Q: The target is a plasmid pRiA4b Orf3-like domain-containing protein from Gammaproteobacteria, or possibly one domain of it: MKTYTIKVALRDVSPMVWRRFRLASDTSLAYLHFIIQIAHGWDDEYLHKFRIYGKDYGIYHEGGIAFSDNPFHVTLETLKLEVGDRFTYEYNFFESWLHDIRVEEIKDNCSKKVPSCLGGNNIPGVTAFEEMDKMLEFAQALAEADDSTTIGEL

The starting design is a 90-residue minibinder: RRRRFEELLEVFPEIKRRRPGLTILELMVELAERMGFDELAEEAREAKRRAEEEAESGEGDEEERRARRKEAVLRLGRKIMREARRSRRR

Computed backbone of the complex, before any changes:
């Protein structure tokens, strides 16, 4: 399957808070938002947005920004990202927790498990990167289950 | 280091193994109930009921219904994980 390796790093924080993920090419921006929330142990109580090639994306919440695209339908592949591309993810517009996301690798025929956390730095209060895969397994099951999908098929 | 979180990571695979025929919304109900998250269990039951009603009526755009269901599932999942991280076992 086609996969993307990305590095997500919180800007202007020392020591740096970062995680590296291997993601399927059909990973949506809505799902990526969920992954980042899990990485920080956040509860999705504030507004967020991605900015990619000058365009904003995100899940609409009442009182927030209206976005032109459905983030469940915008995927890493549909964005036509290339190795070396960078974009941002911002959470909580008052605190401005801004992340830099860099596409590090794209593989066409990867047989390895996705999503997977490949690394990071462990800092108190942030989900340890070794624990991310168990949380991602649960999150992936939630993201893939729609329509008539049963949990045994996941 | 939340102990209820470790319990969540054990309960989910157990349900998947024991009851592989559940839909994801049925899983959310069972998971919230087994973890004792009463408000989330009620929210999950409401989401399940709404999805069943929409499927029966056939109202609206199929793509919009699917998107709403996915949003509900992801929101419930985040809340369950958050609650498990905040809770402690007795």
């Amino acid at each position: 399957m086609k996969t993307y390796t990305i590095k997500v790093a919180l800007r202007d924080v020392s020591p740096m808070v970062w995680r590296r993920f291997r993601l399927a090419s059909d990973t949506s921006l809505a799902y990526l938002h969920f992954i980042i929330q899990i990485a920080h142990g956040w509860d999705d109580e504030y507004l967020h947005k991605f900015r990619i090639y000058g365009k904003d994306y995100g899940i609409y919440h009442e009182g927030g920004i209206a976005f032109s695209d459905n983030p469940f339908h915008v995927t890493l592949e549909t964005l036509k990202l290339e190795v070396g591309d960078r974009f941002t993810y911002e959470y909580n517009f008052f605190e401005s927790w801004l992340h830099d996301i860099r596409v590090e690798e794209i593989k066409d025929n990867c047989s390895k498990k996705v999503p997977s956390c490949l690394g990071g730095n462990n800092i108190p209060g942030v989900t340890a990167f070794e624990e991310m895969d168990k949380m991602l397994e649960f999150a992936q099951a939630l993201a893939e289950a729609d329509d008539s999908t049963t949990i045994g098929e996941l | 280091r939340r102990r209820r979180f470790e319990e969540l990571l054990e309960v989910f695979p157990e349900i998947k193994r024991r009851r592989p025929g559940l839909t994801i919304l049925e899983l959310m109900v069972e998971l919230a109930e087994r973890m004792g998250f009463d408000e989330l269990a009620e929210e999950a039951r409401e989401a399940k009921r709404r999805a069943e009603e929409e499927a029966e009526s056939g109202e609206g755009d199929e793509e919009e219904r699917r998107a709403r269901r996915k949003e509900a599932v992801l929101r419930l999942g985040r809340k369950i994980m958050r609650e498990a991280r905040r809770s402690r076992r007795r």

Where do they meet?

A: The binder's first two helices lie against a largely hydrophobic target surface that includes Met135, Phe138, Leu142 and Ile151. Its fourth helix shares part of that surface and also reaches the target's Phe34, Ile38 and Phe72, and an acidic loop bearing Asp43 and Asp44. All structures and binding effects here are predicted by computation rather than measured.

Q: What does A67D do in the fourth helix?

A: The modelled interaction gets much stronger, and this variant becomes the running best. The binder's Ala67 has no steady partner, whereas aspartate hydrogen-bonds to the target's Asn70 and rests against Phe72. A short polar side chain seems to turn an idle position into an anchor. Other contacts shift too, with the binder's Arg75 taking over from Arg78 in a salt bridge to the target's Asp44, so the new hydrogen bond may be only part of the reason.

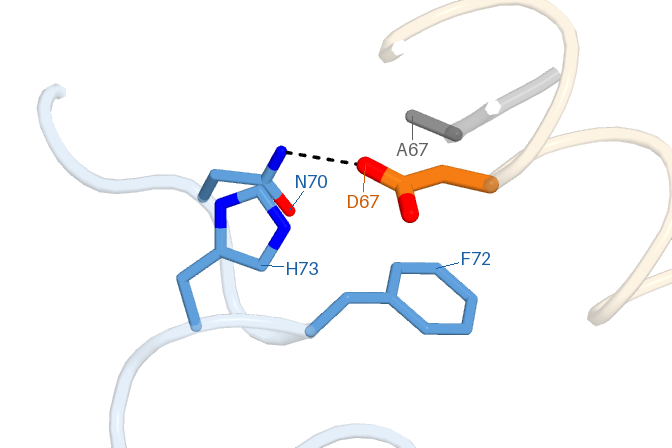
A67D beside the target's Asn70, Phe72 and His73, with the old side chain gray, the new one orange and target residues blue. Only one of the repeated predictions is pictured each time, with dashes for its possible hydrogen bonds; the text counts only contacts that most of the models share.

Q: And M81W, farther along that helix?

A: This replacement is computed to be strongly unfavorable, so methionine stays. The binder's Met81 fits among the target's Ile38, Met135 and Phe138. Tryptophan reaches additional target residues, including Phe34 and Gln37, and hydrogen-bonds to the backbone of Trp42. But the whole pose shifts, and the binder's Ile24 and Met28 lose the target's Ala145 and Leu142, respectively. The rigid ring is probably too bulky for a space that suits a flexible chain.

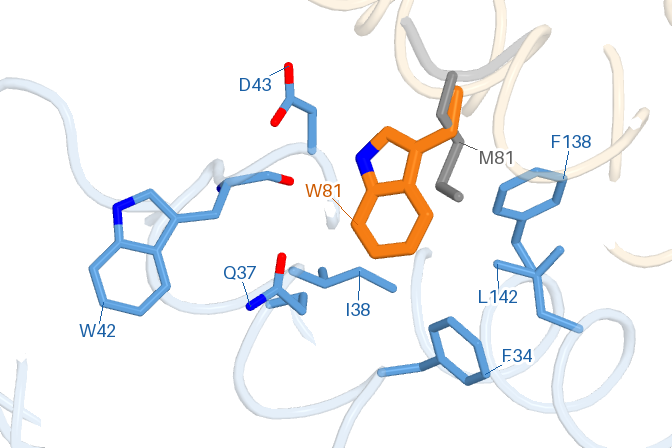
M81W, with the old binder laid onto the new pose, near the target's Phe34, Ile38, Trp42 and Phe138.

Q: How does R82K fare?

A: It is computed to be favorable and is carried forward. Like arginine, the binder's Lys82 lies against the target's Asp43, forms a salt bridge with it and hydrogen-bonds to the backbone of Gly41. A positive charge suits this acidic loop, but the contacts do not explain the preference for lysine.

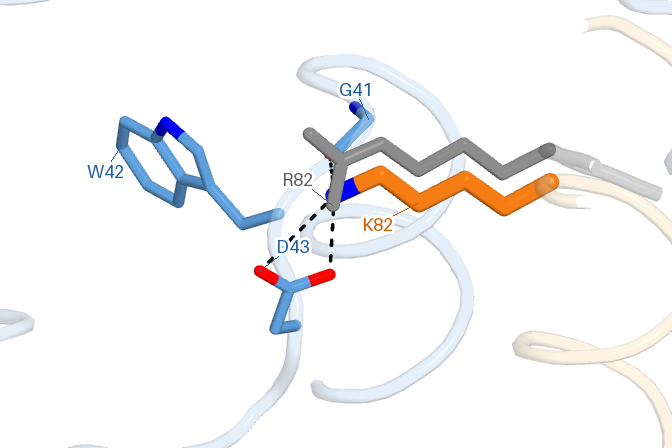
R82K next to the target's Gly41, Trp42 and Asp43.

Q: What happens with R78L?

A: The modelled interaction gets stronger, and leucine joins the running best. Going into this step, the binder's Arg78 forms a salt bridge with the target's Asp43 and hydrogen-bonds to the backbone of Trp42 and Asp43. Leucine gives up those bonds and nestles against the target's Phe34, Gln37 and Ile38 while still touching Asp43. Covering this mostly nonpolar patch is apparently worth more than polar bonds that must compete with water.

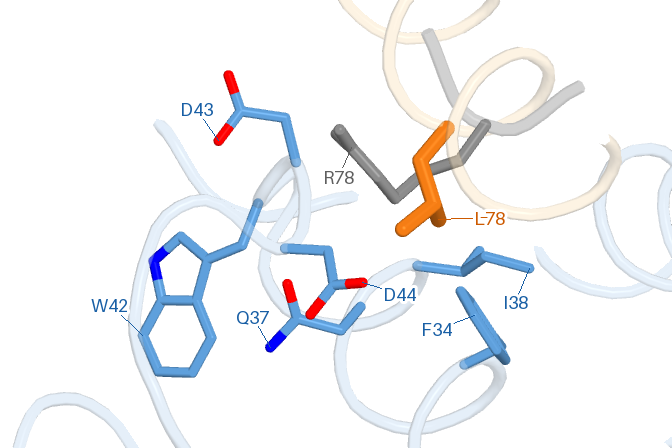
R78L among the target's Phe34, Gln37, Ile38, Trp42 and Asp43.

Q: What about I24P, in the second helix?

A: The prediction is essentially unchanged, and isoleucine is retained. The binder's Ile24 touches the target's Leu142, Ala145 and Ile151, while proline keeps Ala145 and picks up Asp146. The hydrophobic contacts it gives up appear dispensable.

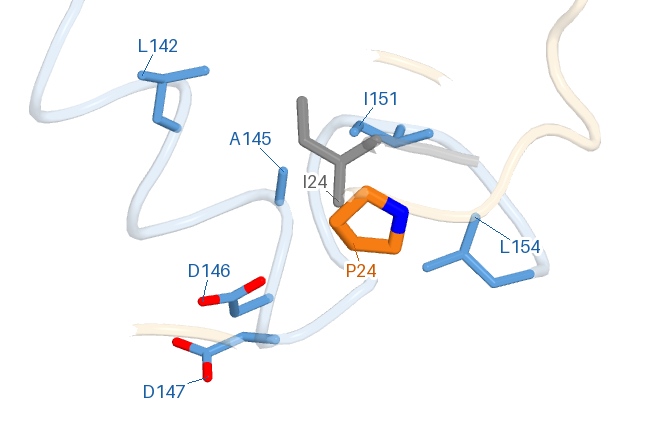
I24P near the target's Leu142, Ala145, Asp146 and Ile151.

Q: Back in the fourth helix, what does E71Y do?

A: It is computed to be neutral, so the running best stands. The binder's Glu71 contacts the target's Ile59 and Phe72 but sits near the like charge of Asp44. Tyrosine removes that charge, keeps those contacts, reaches the target's Phe34 and hydrogen-bonds to Asp44 and His61. This looks like a better fit, and the contacts do not explain why no gain follows.

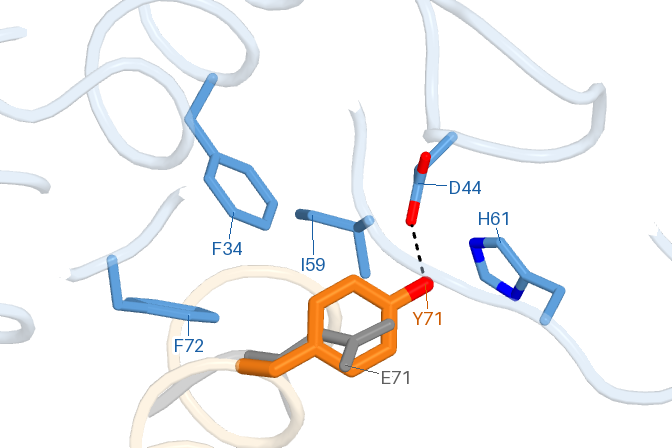
E71Y with the target's Phe34, Asp44, Ile59, His61 and Phe72.

Q: How does L78I compare with the running best?

A: The modelled interaction stays about as strong, and leucine remains. Isoleucine meets the same target residues, Phe34, Gln37, Ile38 and Asp43, which suggests that the patch accepts either branching pattern in an aliphatic side chain of this size.

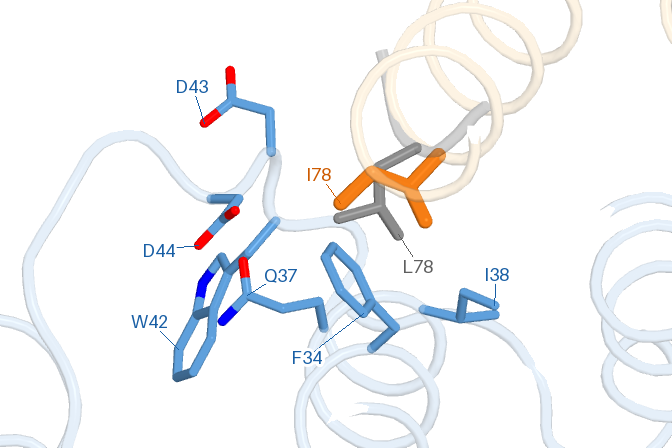
L78I against the target's Phe34, Gln37, Ile38 and Asp43.

Q: And L78F?

A: Here the modelled interaction gets much weaker, and the replacement is dropped. Phenylalanine still meets the target's Gln37, Ile38 and Asp43, but trades Phe34 for Trp42. Elsewhere, the binder's Leu9 loses touch with the target's Lys134. Since leucine and isoleucine both serve, hydrophobicity alone seems insufficient: a broad, flat ring probably fits this space poorly.

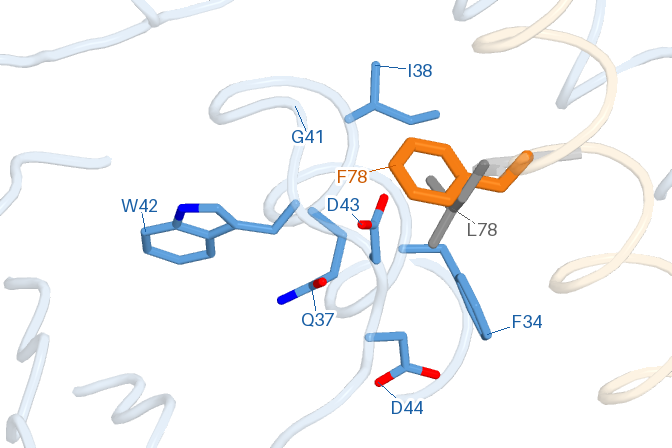
L78F beside the target's Phe34, Gln37, Ile38, Trp42 and Asp43.

Q: What comes of I24V?

A: Little changes in the predicted binding, so the binder keeps Ile24. The smaller valine touches only the target's Ala145, letting go of Leu142 and Ile151. As with proline, reaching those two residues from this position seems to matter little.

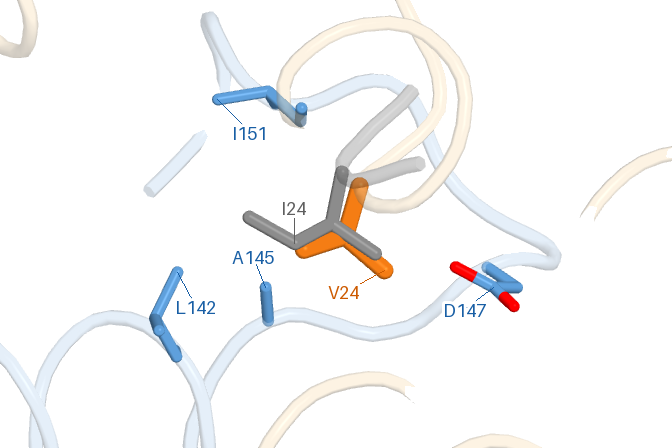
I24V near the target's Leu142, Ala145 and Ile151.

Q: E71R reverses a charge. What is the result?

A: This step is computed to be neutral and is not carried forward. Arginine forms a salt bridge with the target's Asp44, where glutamate faces a like charge. On the target it also keeps Ile59, exchanges Phe72 for Phe34 and His61, and hydrogen-bonds to the backbone of Tyr60. With acidic, aromatic and basic side chains faring alike, binder position 71 appears permissive.

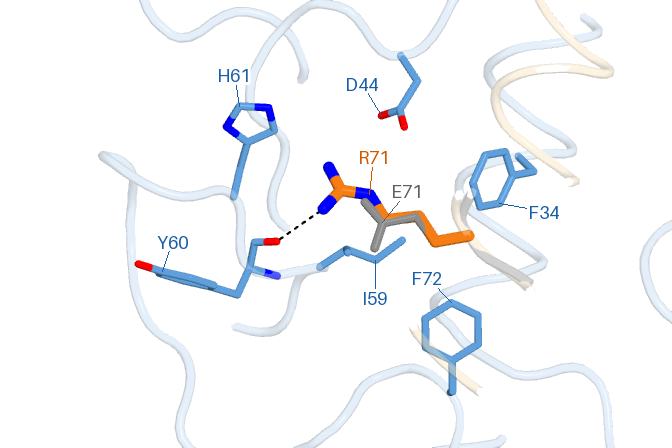
E71R with the target's Phe34, Asp44, Ile59, Tyr60 and His61.

Q: What does L22F do in the loop after the first helix?

A: The modelled interaction holds level, and leucine stays. In the running best, the binder's Leu22 only grazes the target's Thr149 and Ile151, and phenylalanine merely brushes Thr149. The larger side chain seems to find little surface to cover.

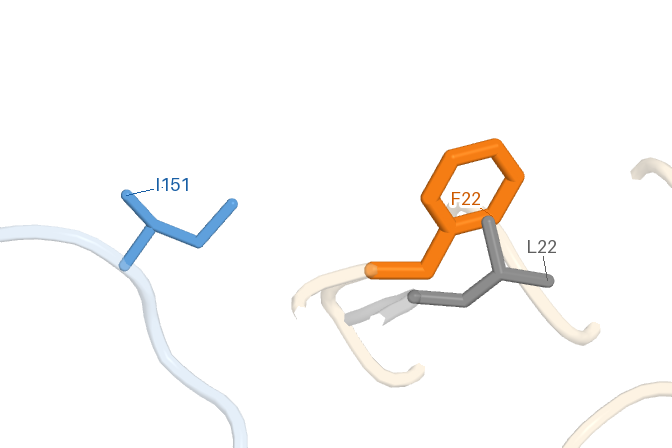
L22F near the target's Ile151.

Q: And K16S, within the first helix?

A: It is computed to make no real difference, so the binder keeps Lys16. Both side chains lie against the target's Ile151, and serine adds a hydrogen bond to that residue's backbone. Such a bond may do little more than replace one to water.

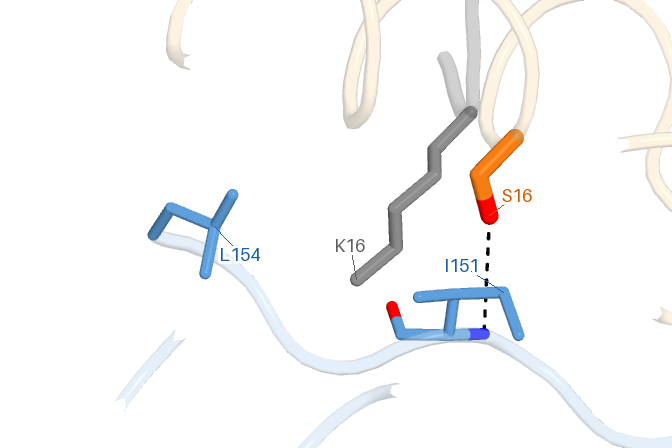
K16S beside the target's Ile151 and Leu154.

Q: How does the loop replacement P20S turn out?

A: Predicted binding is about the same, and proline is kept. The binder's Pro20 makes a backbone-to-backbone hydrogen bond with the target's Ile151. Serine loses it and has only glancing contact with the target's Gly152 and Leu154, suggesting that the interface depends little on that bond.

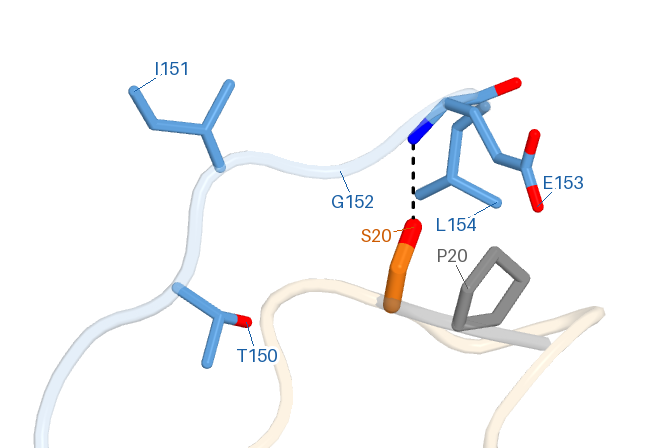
P20S alongside the target's Ile151, Gly152 and Leu154.

Q: F12Y adds a hydroxyl in the first helix. What follows?

A: The replacement is computed to be neutral, leaving the binder's Phe12 in place. Either ring rests on the target's Phe138 and Leu142, and the hydroxyl finds no hydrogen-bond partner on the target. The shared aromatic ring probably does the work on this nonpolar surface.

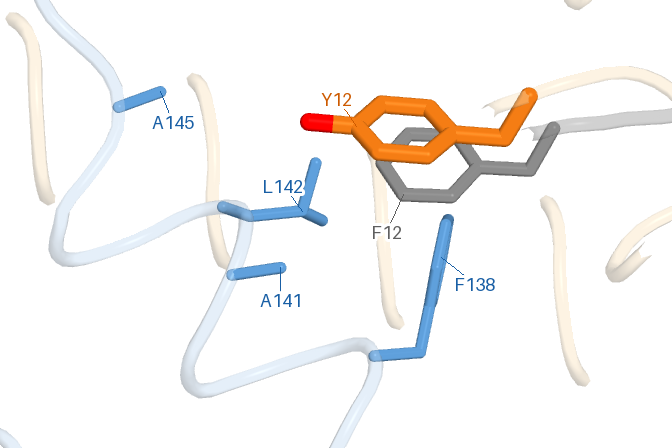
F12Y against the target's Phe138, Ala141, Leu142 and Ala145.

Q: What about L74M, in the fourth helix?

A: The modelled interaction is much the same, so the running best is unchanged. The binder's Leu74 sits among the target's Tyr31, Phe34, Ala139 and Ala143. Methionine keeps all of these and adds Leu142, so a flexible hydrophobic chain appears to fill the space about equally well.

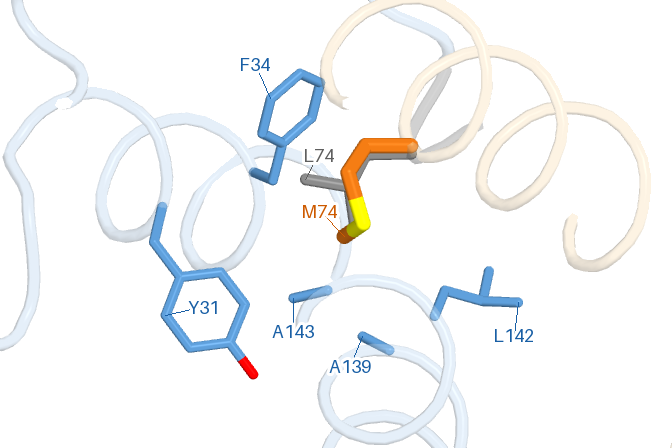
L74M among the target's Tyr31, Phe34, Ala139, Leu142 and Ala143.

Q: And L74I?

A: That is computed to be unfavorable, and leucine stays. Isoleucine holds on to the target's Phe34 but loses Tyr31, Ala139 and Ala143. It branches closer to the backbone than leucine, which probably stops it from spanning the pocket as leucine and methionine do. The same exchange is neutral at binder position 78, so how conservative a replacement is depends on its surroundings.

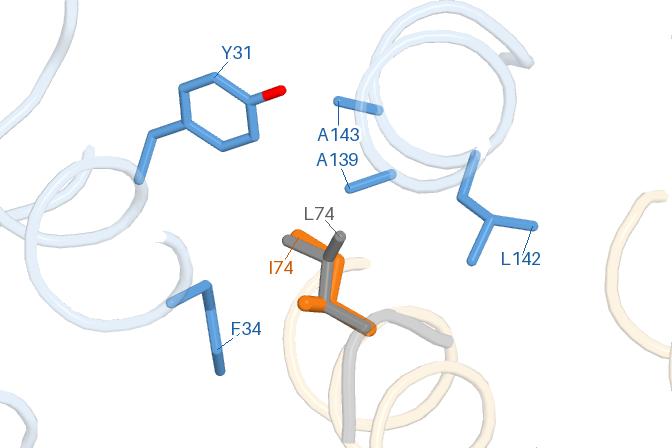
L74I with the target's Tyr31, Phe34, Ala139, Leu142 and Ala143.

Q: What does V29I do in the second helix?

A: It leaves the modelled interaction about where it is and is not adopted. Neither valine nor isoleucine makes lasting contact with the target from this position, which likely accounts for the lack of effect.

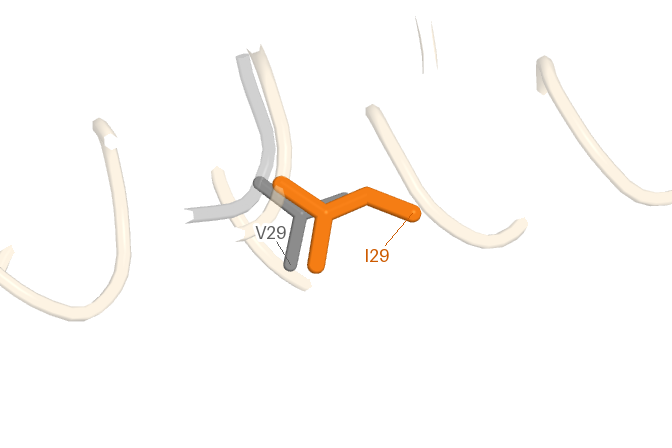
V29I on the binder, with no target residue close enough to be drawn.

Q: Which design is best overall?

A: The one carrying A67D+R78L+R82K. Its modelled interaction is much stronger than that of the starting design, and its interface is predicted with confidence.

Its sequence is: RRRRFEELLEVFPEIKRRRPGLTILELMVELAERMGFDELAEEAREAKRRAEEEAESGEGDEEERRDRRKEAVLRLGLKIMKEARRSRRR

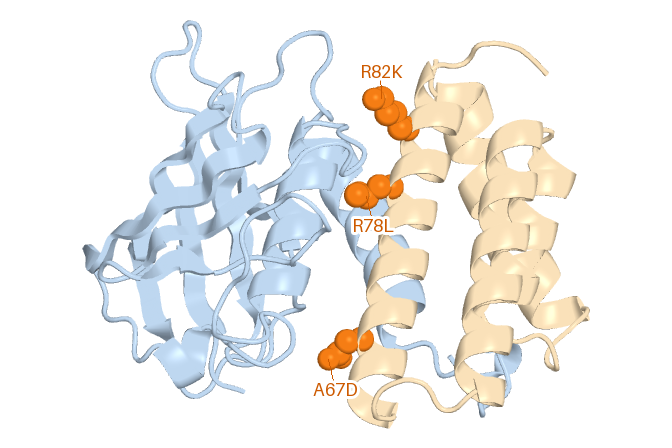
The whole final complex, with the target pale blue, the binder pale orange and the side chains of A67D+R78L+R82K as orange spheres.

Q: What does this target want from a binder?

A: The predictions favor a fourth helix with well-fitted, nonaromatic hydrophobic side chains. That means leucine or methionine at binder position 74, spanning the target's Tyr31, Phe34, Ala139 and Ala143; leucine or isoleucine at 78, against the target's Phe34 and Ile38; and methionine at 81, among the target's Ile38, Met135 and Phe138.

They favor polar anchors on either side: aspartate at binder position 67 for the target's Asn70, and lysine over arginine at 82 for its Asp43. The binder's Arg69 and Arg75 add salt bridges to the target's Asp147 and Asp44, and its Phe5, Met28 and Leu31 cover the target's Met135, Leu142 and Phe138, though no replacement tests their importance. Binder position 12 takes phenylalanine or tyrosine, while 16, 20, 22, 24, 29 and 71 tolerate the replacements tried without a predicted gain.

The predictions argue against tryptophan at binder position 81, phenylalanine or arginine at 78, and isoleucine at 74. In this hydrophobic core, they favor a matching shape over added bulk or extra contacts.